Mutations in a minibinder against a mycobacterial SnoaL-like protein

The starting design was a 64-residue minibinder that lay with its third strand along a strand of the target, a SnoaL-like domain-containing protein from Mycobacteriaceae. Every structure and binding outcome described here was computed, and none was measured.

Target sequence: MLILEGPADGADIVTDVMGRWKAGVDFHRPEQVAALFTEDALFQGLHPDPTRGTAAIIDYYAGQPQDLWAEFALLTCRRYTAGMIVGYLAVDFHAGTRSVTSTHLTVVLVHGSTGWHIAHYHVSLIP

Starting binder sequence: MRARIFVLPYREGGLLYAFRNRRGDPIYVNAVEARDPHRRRAALRFVRRVMRRSRFPDARLLRR

In silico complex, binder last:
């Protein structure tokens, strides 16, 4: 199977969703973050145990420090179907001014009746 | 001088940073901190790091 190159608007879609994700993270609004995900989304943060569903995502982000903030760069993305885009990103998570954790993030976006949502989120540390 | 960072307005009064790779494809960097000088400096360091350390080949570049 050949990987089809996505159009330029795939990058705009990923950037818009991740921009809203960043706003929810930076302002410590875990329900706003979880609303960007599908109801049954697969989620793996910086812990090895993945979780499923928006309730677990709310709990994950509610447990973050109040001064957590994030920066991201979309490194590449690929549109596999009209309703599916995979994004690959660099993400730095800041705990205020105390620490920075550098990661790579993969997101799978799917298009549903209410727009684009994250169906899969997987972050890994960059050494 | 070698880095070409484009700054675009973004939601919530923030800034969207971008640069182009050698083939002209955009790499978008969302490092939005409108008023905090510390966060603005961190955002620029992040953008520069991403530009220097990007080893992920663009699939379009590999096929063209």
């Amino acid at each position: 199977m050949l990987i089809l190159e996505g159009p330029a608007d795939g990058a705009d879609i990923v950037t818009d969703v991740m921009g809203r994700w960043k706003a929810g993270v930076d302002f410590h609004r875990p329900e706003q973050v979880a609303a960007l995900f599908t109801e049954d989304a697969l989620f793996q943060g910086l812990h090895p145990d993945p979780t499923r569903g928006t309730a677990a995502i709310i709990d994950y982000y509610a447990g973050q420090p109040q001064d957590l903030w994030a920066e991201f760069a979309l490194l590449t993305c690929r549109r596999y179907t009209a309703g599916m885009i995979v994004g690959y990103l660099a993400v730095d998570f800041h705990a205020g001014t105390r620490s920075v954790t550098s990661t790579h993030l993969t997101v799978v976006l799917v298009h549903g009746s209410t727009g684009w949502h994250i169906a899969h989120y997987h972050v890994s540390l960059i050494p | 001088m070698r880095a070409r960072i484009f700054v675009l307005p973004y939601r919530e009064g923030g800034l969207l940073y971008a640069f182009r790779n050698r083939r002209g494809d955009p790499i978008y960097v969302n490092a939005v901190e409108a008023r905090d000088p510390h966060r603005r400096r961190a955002a620029l360091r992040f953008v520069r790091r991403v530009m220097r350390r990007s080893r992920f080949p663009d699939a379009r570049l590999l096929r063209r």

Binder Tyr28 and Asn30 paired through backbone hydrogen bonds with target Leu74 and Phe72. The binder's helix covered the adjoining surface, from Trp69 to Asp92, while its first strand reached a target helix, where binder Arg11 formed a salt bridge with Asp16. Each mutant was made from, and compared with, the best design so far, called the parent sequence. All mutations were in the binder.

The first mutant was Phe46→Asp/Arg60→Lys. Phe46, on the helix, rested against target Glu71, Phe72, Ala73, Ala90 and Asp92, whereas loop residue Arg60 had no lasting contact. For this pair, the predicted binding verdict was unfavorable. The mutant could not be placed reliably on the target. A carboxylate would plausibly suit neither the small nonpolar alanines nor the acids beside them, although the two mutations were not separated.

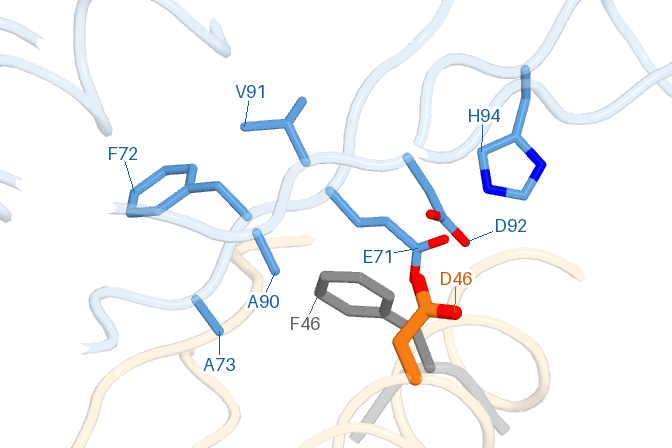
Phe46→Asp overlaid on the parent's pose, with the old side chain gray, the new one orange and target residues, including Glu71, Ala73, Ala90 and Asp92, blue. In every panel, a dashed line is a polar contact in that particular model; the description keeps to bonds found in a majority of the models.

Asn30→Gln/Arg39→Lys changed a third-strand residue lying against target Lys22 and Phe72, and a helix residue lying against Trp69. With both mutations made, predicted binding stayed about where it was, and the parent sequence was kept. Lys39 still met Trp69. Gln30 still touched Phe72, but without the backbone hydrogen bond or the Lys22 contact. Both substitutions preserved the side chain's character, which may be why they were tolerated.

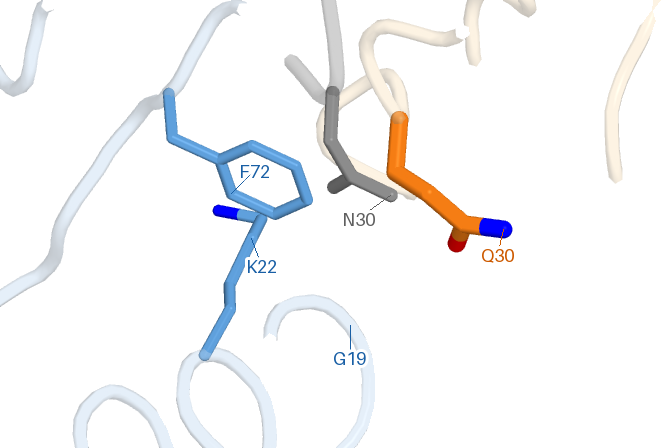
Asn30→Gln beside target Gly19, Lys22 and Phe72.

Arg64→Gln altered the binder's last residue, which had no regular partner on the target. If this mutation were made, binding would be expected to remain essentially untouched. Gln64 was equally unengaged, so the charge here probably mattered little. The mutation was not adopted.

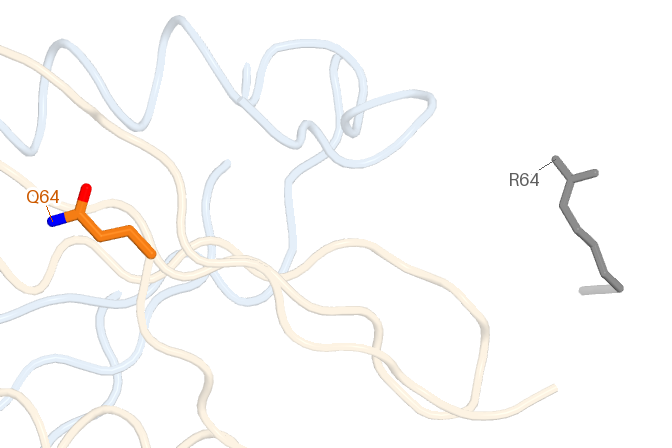
Arg64→Gln, with the old binder overlaid on the new pose and no target residue near enough to draw.

Val32→Thr/Phe56→Ser replaced a third-strand valine that grazed target Lys22 and a loop phenylalanine that made no consistent contact. The computed verdict was a gain, and this mutant became the parent sequence. Thr32 hydrogen-bonded to Lys22, leaned on Trp69 and made a backbone hydrogen bond with Glu71, while binder Arg49 lost its hydrogen bond to target Ser102. Threonine keeps valine's strand-friendly branched shape and adds a hydroxyl, which suits a neighboring lysine. That was the likelier source of the gain, since Ser56 stayed off the target, but neither mutation was tested alone.

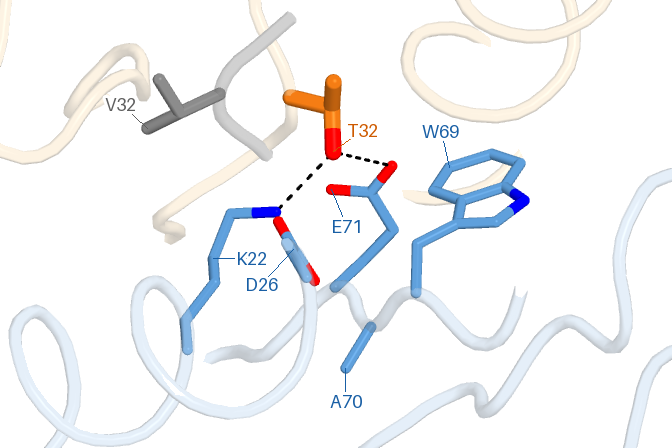
Val32→Thr among target Lys22, Asp26, Trp69 and Glu71.

Arg39→Leu/Phe46→Ile put aliphatic residues at the helix positions facing target Trp69 and the patch around Ala73 and Ala90. The pair made predicted binding far weaker and was discarded. No dependable bound arrangement emerged. Isoleucine may not cover the patch as a flat ring does, and leucine cannot offer tryptophan a long cationic side chain, so either mutation could have been responsible.

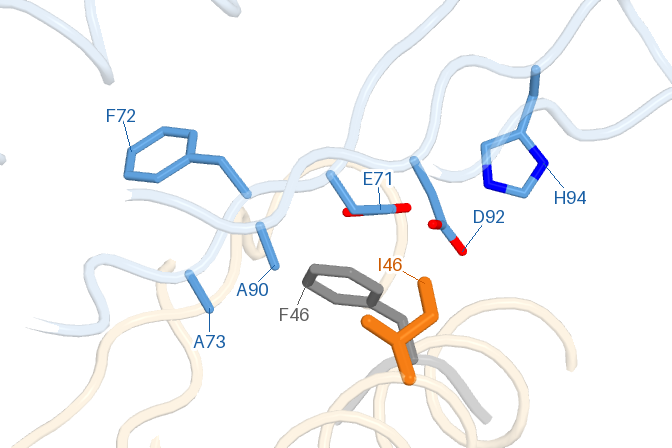
Phe46→Ile overlaid on the parent's pose, near target Glu71, Phe72, Ala73, Ala90 and Asp92.

Phe46→His changed only the ring lying over target Ala73, Ala90 and their neighbors. All told, this mutant was predicted to bind more weakly, and Phe46 stayed. Its position on the target was uncertain. Aromaticity alone was apparently insufficient, perhaps because histidine is smaller and more polar than phenylalanine.

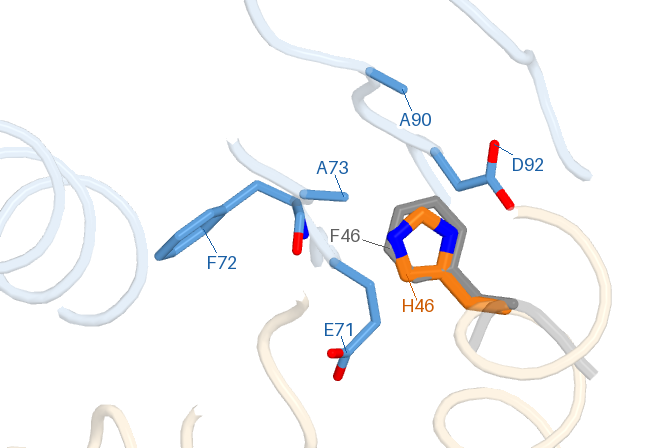
Phe46→His with target Glu71, Phe72, Ala73, Ala90 and Asp92.

Arg49→Tyr/Arg64→Tyr replaced the helix arginine that formed a salt bridge with target Asp92, along with the free terminal arginine. Here the modelled binding verdict was unfavorable, and both arginines were retained. The complex had no well-defined geometry. Loss of the charge pair was the most plausible cause, since position 64 had tolerated glutamine, though tyrosine there might have behaved differently.

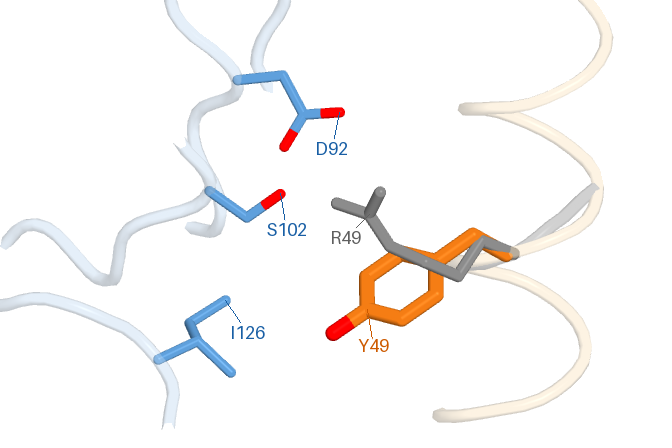
Arg49→Tyr near target Asp92, Ser102 and Ile126.

Val29→Gln changed a residue of the pairing strand that sat against target Ala73. With glutamine in place, predicted binding went down, and the parent sequence stood. No trustworthy placement was found for the mutant. A flexible polar amide was probably a poor replacement for a branched hydrocarbon facing an alanine methyl group.

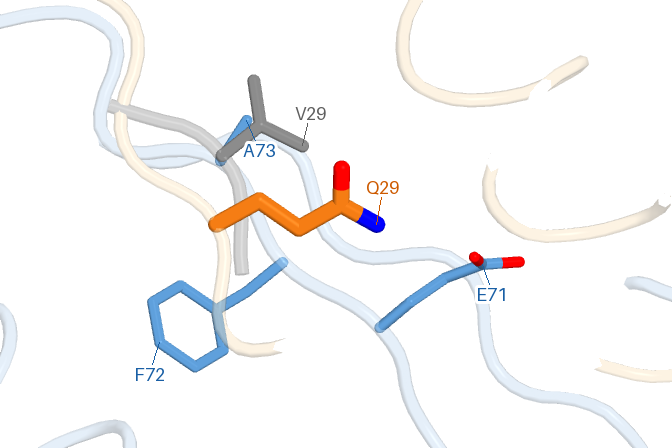
Val29→Gln alongside target Glu71, Phe72 and Ala73.

Asn30→Tyr put a ring where asparagine touched target Lys22 and Phe72. Binding would be expected to stay much the same with this mutation, and it was not carried forward. Tyr30 kept those contacts and the backbone pairing, and also reached Gly19. Binder Phe6 and Ala18 picked up target Ile3, and binder Arg20 met Leu4, but binder Tyr10 lost Gly19. The added contacts brought no clear benefit, possibly because that loss offset them.

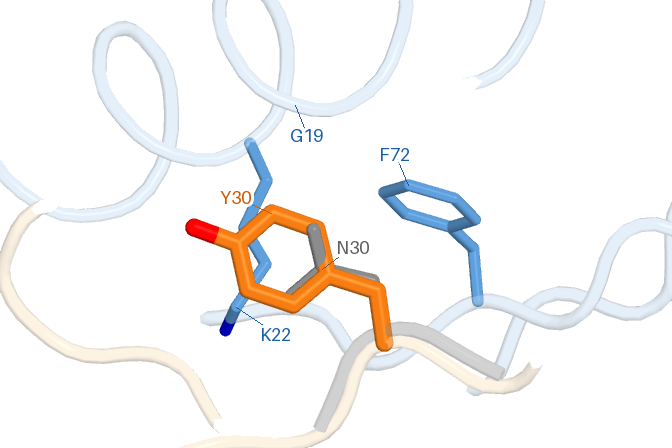
Asn30→Tyr beside target Gly19, Lys22 and Phe72.

Asn30→Met gave the same position, against target Lys22 and Phe72, a flexible nonpolar side chain. The computed verdict was a large gain, and Met30 entered the parent sequence. Its partners and backbone hydrogen bonding were unchanged, but new contacts appeared elsewhere: binder Phe6 with target Ile3, binder Arg11 with target Arg20, and binder Glu12 with target Phe27. Methionine may have fitted between the phenyl ring and the lysine's hydrocarbon stem better than an amide or a rigid tyrosine, letting the whole binder settle closer.

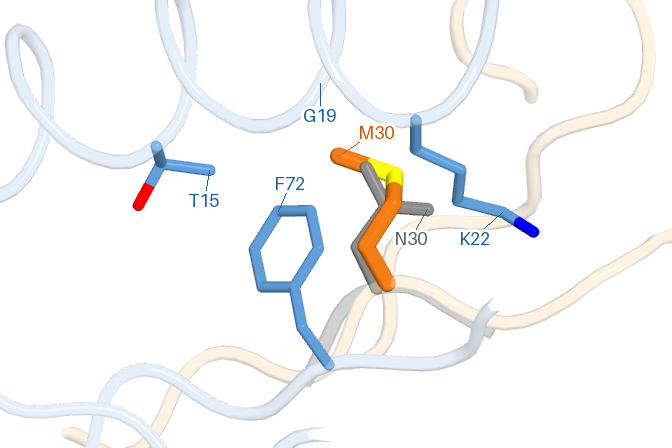
Asn30→Met among target Thr15, Gly19, Lys22 and Phe72.

Val29→Ile added one carbon to the side chain facing target Ala73. It made predicted binding stronger and was carried forward. Ile29 remained on Ala73, and the neighboring binder Tyr28 gained a contact with target Leu4. Unlike glutamine, isoleucine preserved the branching and nonpolar character, and it probably filled the space a little more completely.

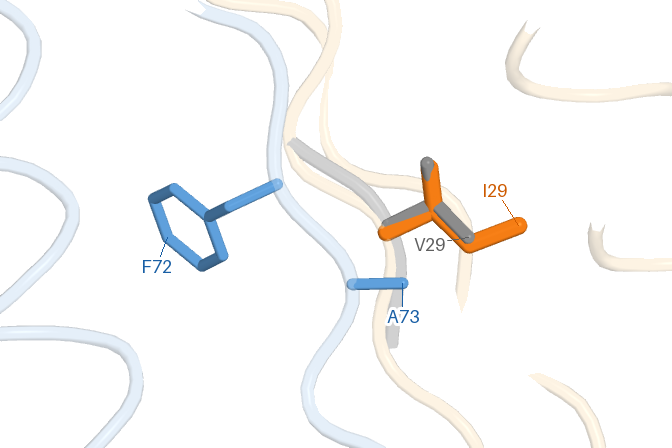
Val29→Ile next to target Phe72 and Ala73.

Ile27→Asp changed a third-strand residue that now only brushed target Leu4, Leu74 and Leu75. Overall, the mutant was predicted to bind far more weakly and was dropped. Asp27 found no stable partner, and the binder shifted. Its Phe6 and Leu8 came away from target Leu4 and Ile3, and its Tyr10 lost a hydrogen bond to Asp16. A charge among leucines is costly to strip of water, which could explain so large an effect at a lightly touching position.

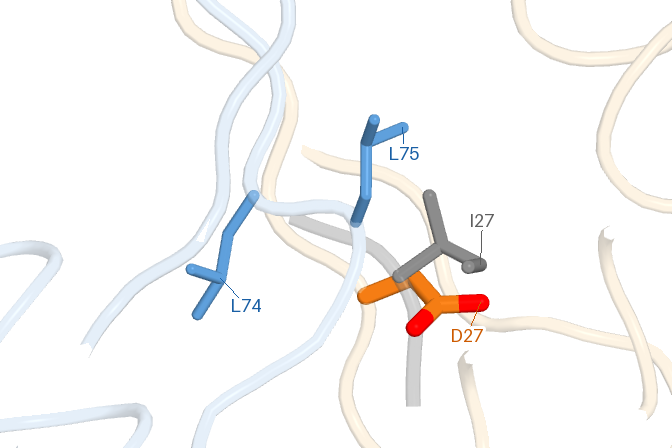
Ile27→Asp near target Leu74 and Leu75.

Glu12→Ile/Arg39→Glu replaced a loop glutamate that lay against target Phe27 and formed a salt bridge with Arg29, and reversed the charge next to target Trp69. Taking the two together, the predicted verdict was strongly unfavorable, and neither was kept. The binding mode could not be established. Removing the salt bridge and presenting an acid to the electron-rich tryptophan ring were both plausible causes.

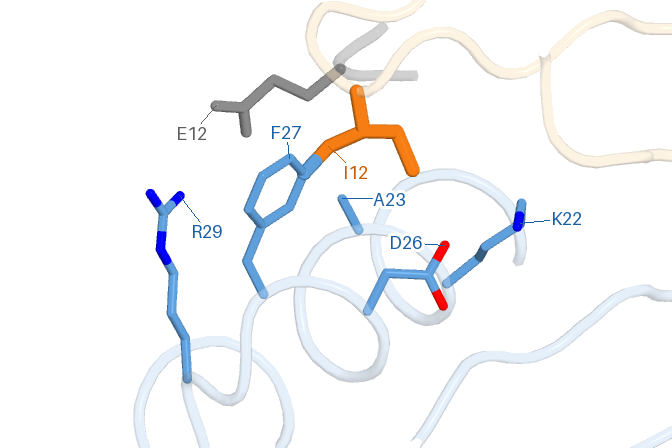
Glu12→Ile with target Ala23, Asp26, Phe27 and Arg29.

Met30→Gln exchanged the methionine on target Lys22 and Phe72 for a polar residue of similar length. With this exchange, predicted binding fell sharply, so Met30 stayed. Gln30 held the same partners and backbone pairing, yet binder Leu8, Arg11 and Glu12 lost their packing against target Ile3, Arg20 and Phe27, respectively. This agreed with the earlier mutant in which glutamine had roughly matched asparagine, and suggested that methionine's advantage required its nonpolar character as well as its reach.

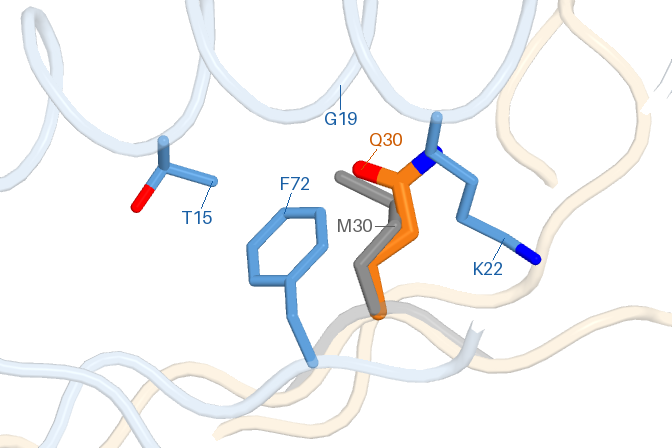
Met30→Gln among target Thr15, Gly19, Lys22 and Phe72.

Glu12→Asn shortened and neutralized the loop residue that engaged target Phe27 and Arg29. If it were made, binding would be expected to suffer, and the parent sequence was retained. Asn12 touched Ala23 instead, with no salt bridge, while binder Tyr10 and Arg11 lost their packing against target Gly19 and Arg20. Glutamate's length and charge probably helped hold this end of the binder against the target helix.

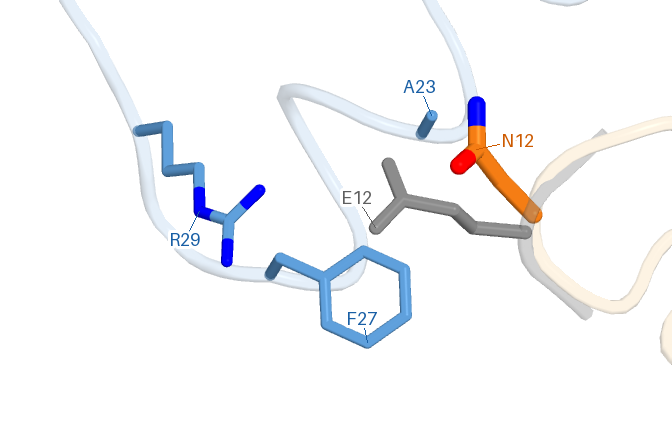
Glu12→Asn near target Ala23, Phe27 and Arg29.

Phe46→Gln put a neutral amide in place of the ring spanning target Glu71 to Ala73, Ala90 and Asp92. The computed verdict was a large loss, and the mutant was set aside. As with every other replacement at this position, no convincing complex resulted. Together these results suggested that the patch needed a broad, flat, nonpolar side chain.

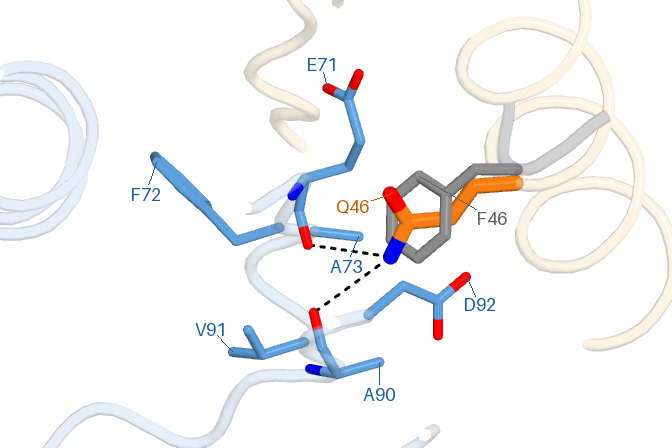
Phe46→Gln with target Glu71, Phe72, Ala73, Ala90 and Asp92.

Ala31→Lys introduced a long cationic side chain where a third-strand alanine skimmed target Lys22 and Glu71. It made modelled binding far weaker and was rejected. Lys31 made only glancing contact with Glu71 and formed no salt bridge. Binder Leu8, Arg11 and Glu12 again lost their packing against target Ile3, Arg20 and Phe27. The lysine may have disturbed how the binder sat, but its local contacts did not explain the size of the loss.

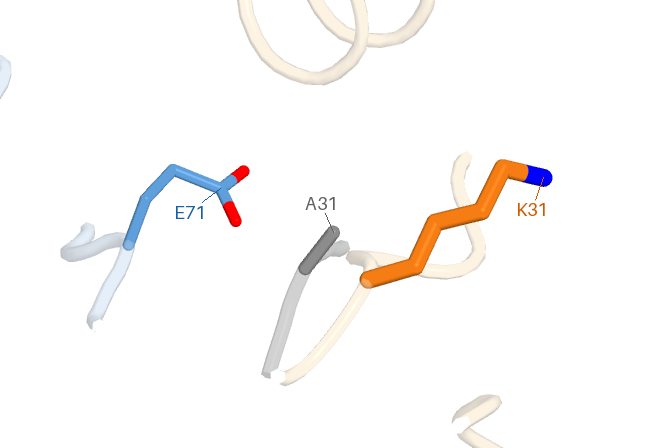
Ala31→Lys beside target Glu71.

Leu16→Thr/Ile27→Val trimmed a second-strand leucine resting on target Ile3 and the isoleucine at the fringe of target Leu4, Leu74 and Leu75. All told, this mutant was predicted to bind much more weakly, and it was not taken further. Thr16 no longer held the target, and Val27 only grazed Leu74 and Leu75. Binder Glu12 gained Ala23, but binder Leu8 left Ile3, Tyr10 lost its hydrogen bond to Asp16, and Arg11 no longer lay against target Arg20. Thinner hydrophobic cover for the target's N-terminal segment was a likely reason, though the share of each mutation was unknown.

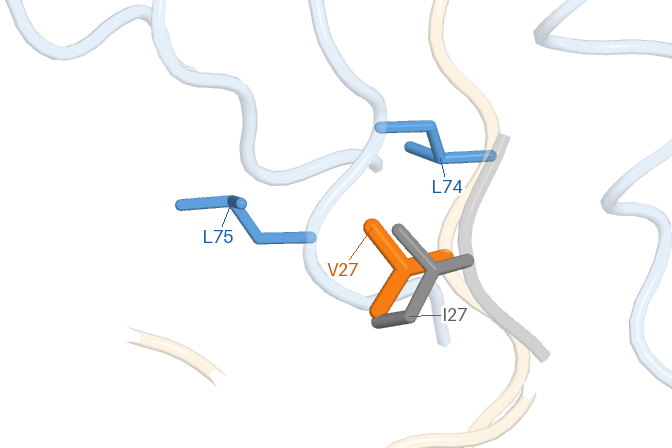
Ile27→Val near target Leu74 and Leu75.

Ala31→Val/Ala59→Ile enlarged the strand alanine that lightly touched target Lys22 and Glu71, and a loop alanine with no persistent contact. For this pair, the predicted binding verdict was favorable, and both mutations were kept. Val31 rested against Glu71, while Ile59 remained unengaged. Binder Glu12 gained target Ala23, and binder Arg20 met Gly6 and hydrogen-bonded to its backbone, although Thr32 gave up its hydrogen bonding to Glu71. A compact, strand-favoring valine may have fitted where lysine had not, but an effect of Ile59 on the binder's own fold could not be excluded.

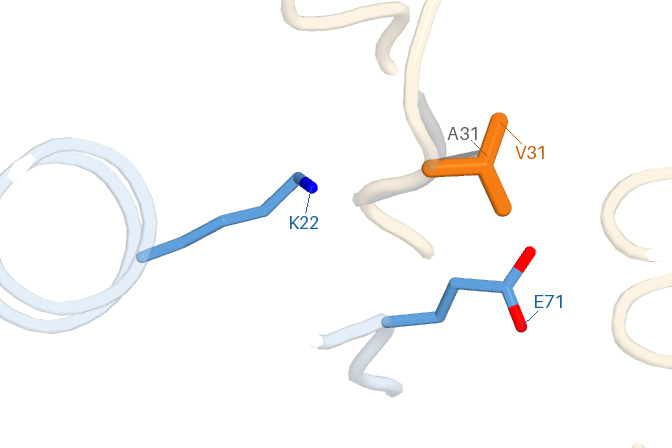
Ala31→Val beside target Lys22 and Glu71.

That mutant was the best design overall, with a confidently modelled interface and predicted binding far better than at the start. It carried Val29→Ile/Asn30→Met/Ala31→Val/Val32→Thr/Phe56→Ser/Ala59→Ile.

Final binder sequence: MRARIFVLPYREGGLLYAFRNRRGDPIYIMVTEARDPHRRRAALRFVRRVMRRSRSPDIRLLRR

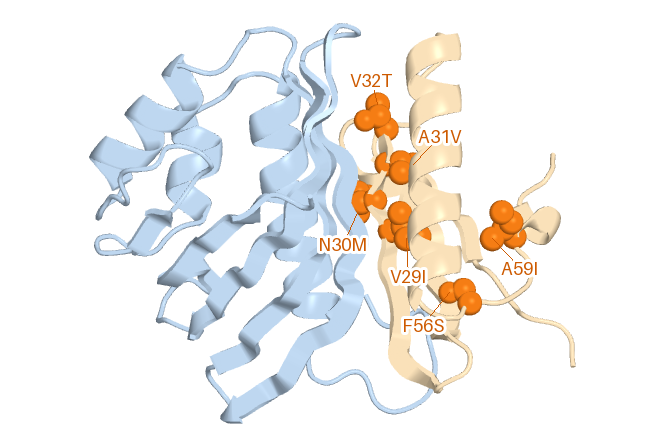
The final complex, with the target pale blue, the binder pale orange and the side chains that differ from the start as orange spheres.

The predictions favored a binder whose strand paired with target Phe72 and Leu74 and carried mostly nonpolar side chains. Isoleucine at binder position 29, over Ala73, and methionine at 30, against Lys22 and Phe72, were each supported by a single mutation. Valine at 31 beside Glu71 and threonine at 32 beside Lys22 were also favored, though each arrived with a second mutation. On the binder's helix, the preference was for phenylalanine at 46 over Ala73 and Ala90 and, less certainly, arginine at 49 opposite Asp92 and arginine or lysine at 39 against Trp69. At the margins, the predictions favored glutamate at binder position 12 for target Phe27 and Arg29, and full-sized hydrophobic residues at 16 and 27 near the target's N-terminal segment and Leu75. The changes to avoid were smaller or polar replacements for Phe46, an acid at 27, an amide at 29 or 30, lysine at 31, and removal of the charges at 12 and 49.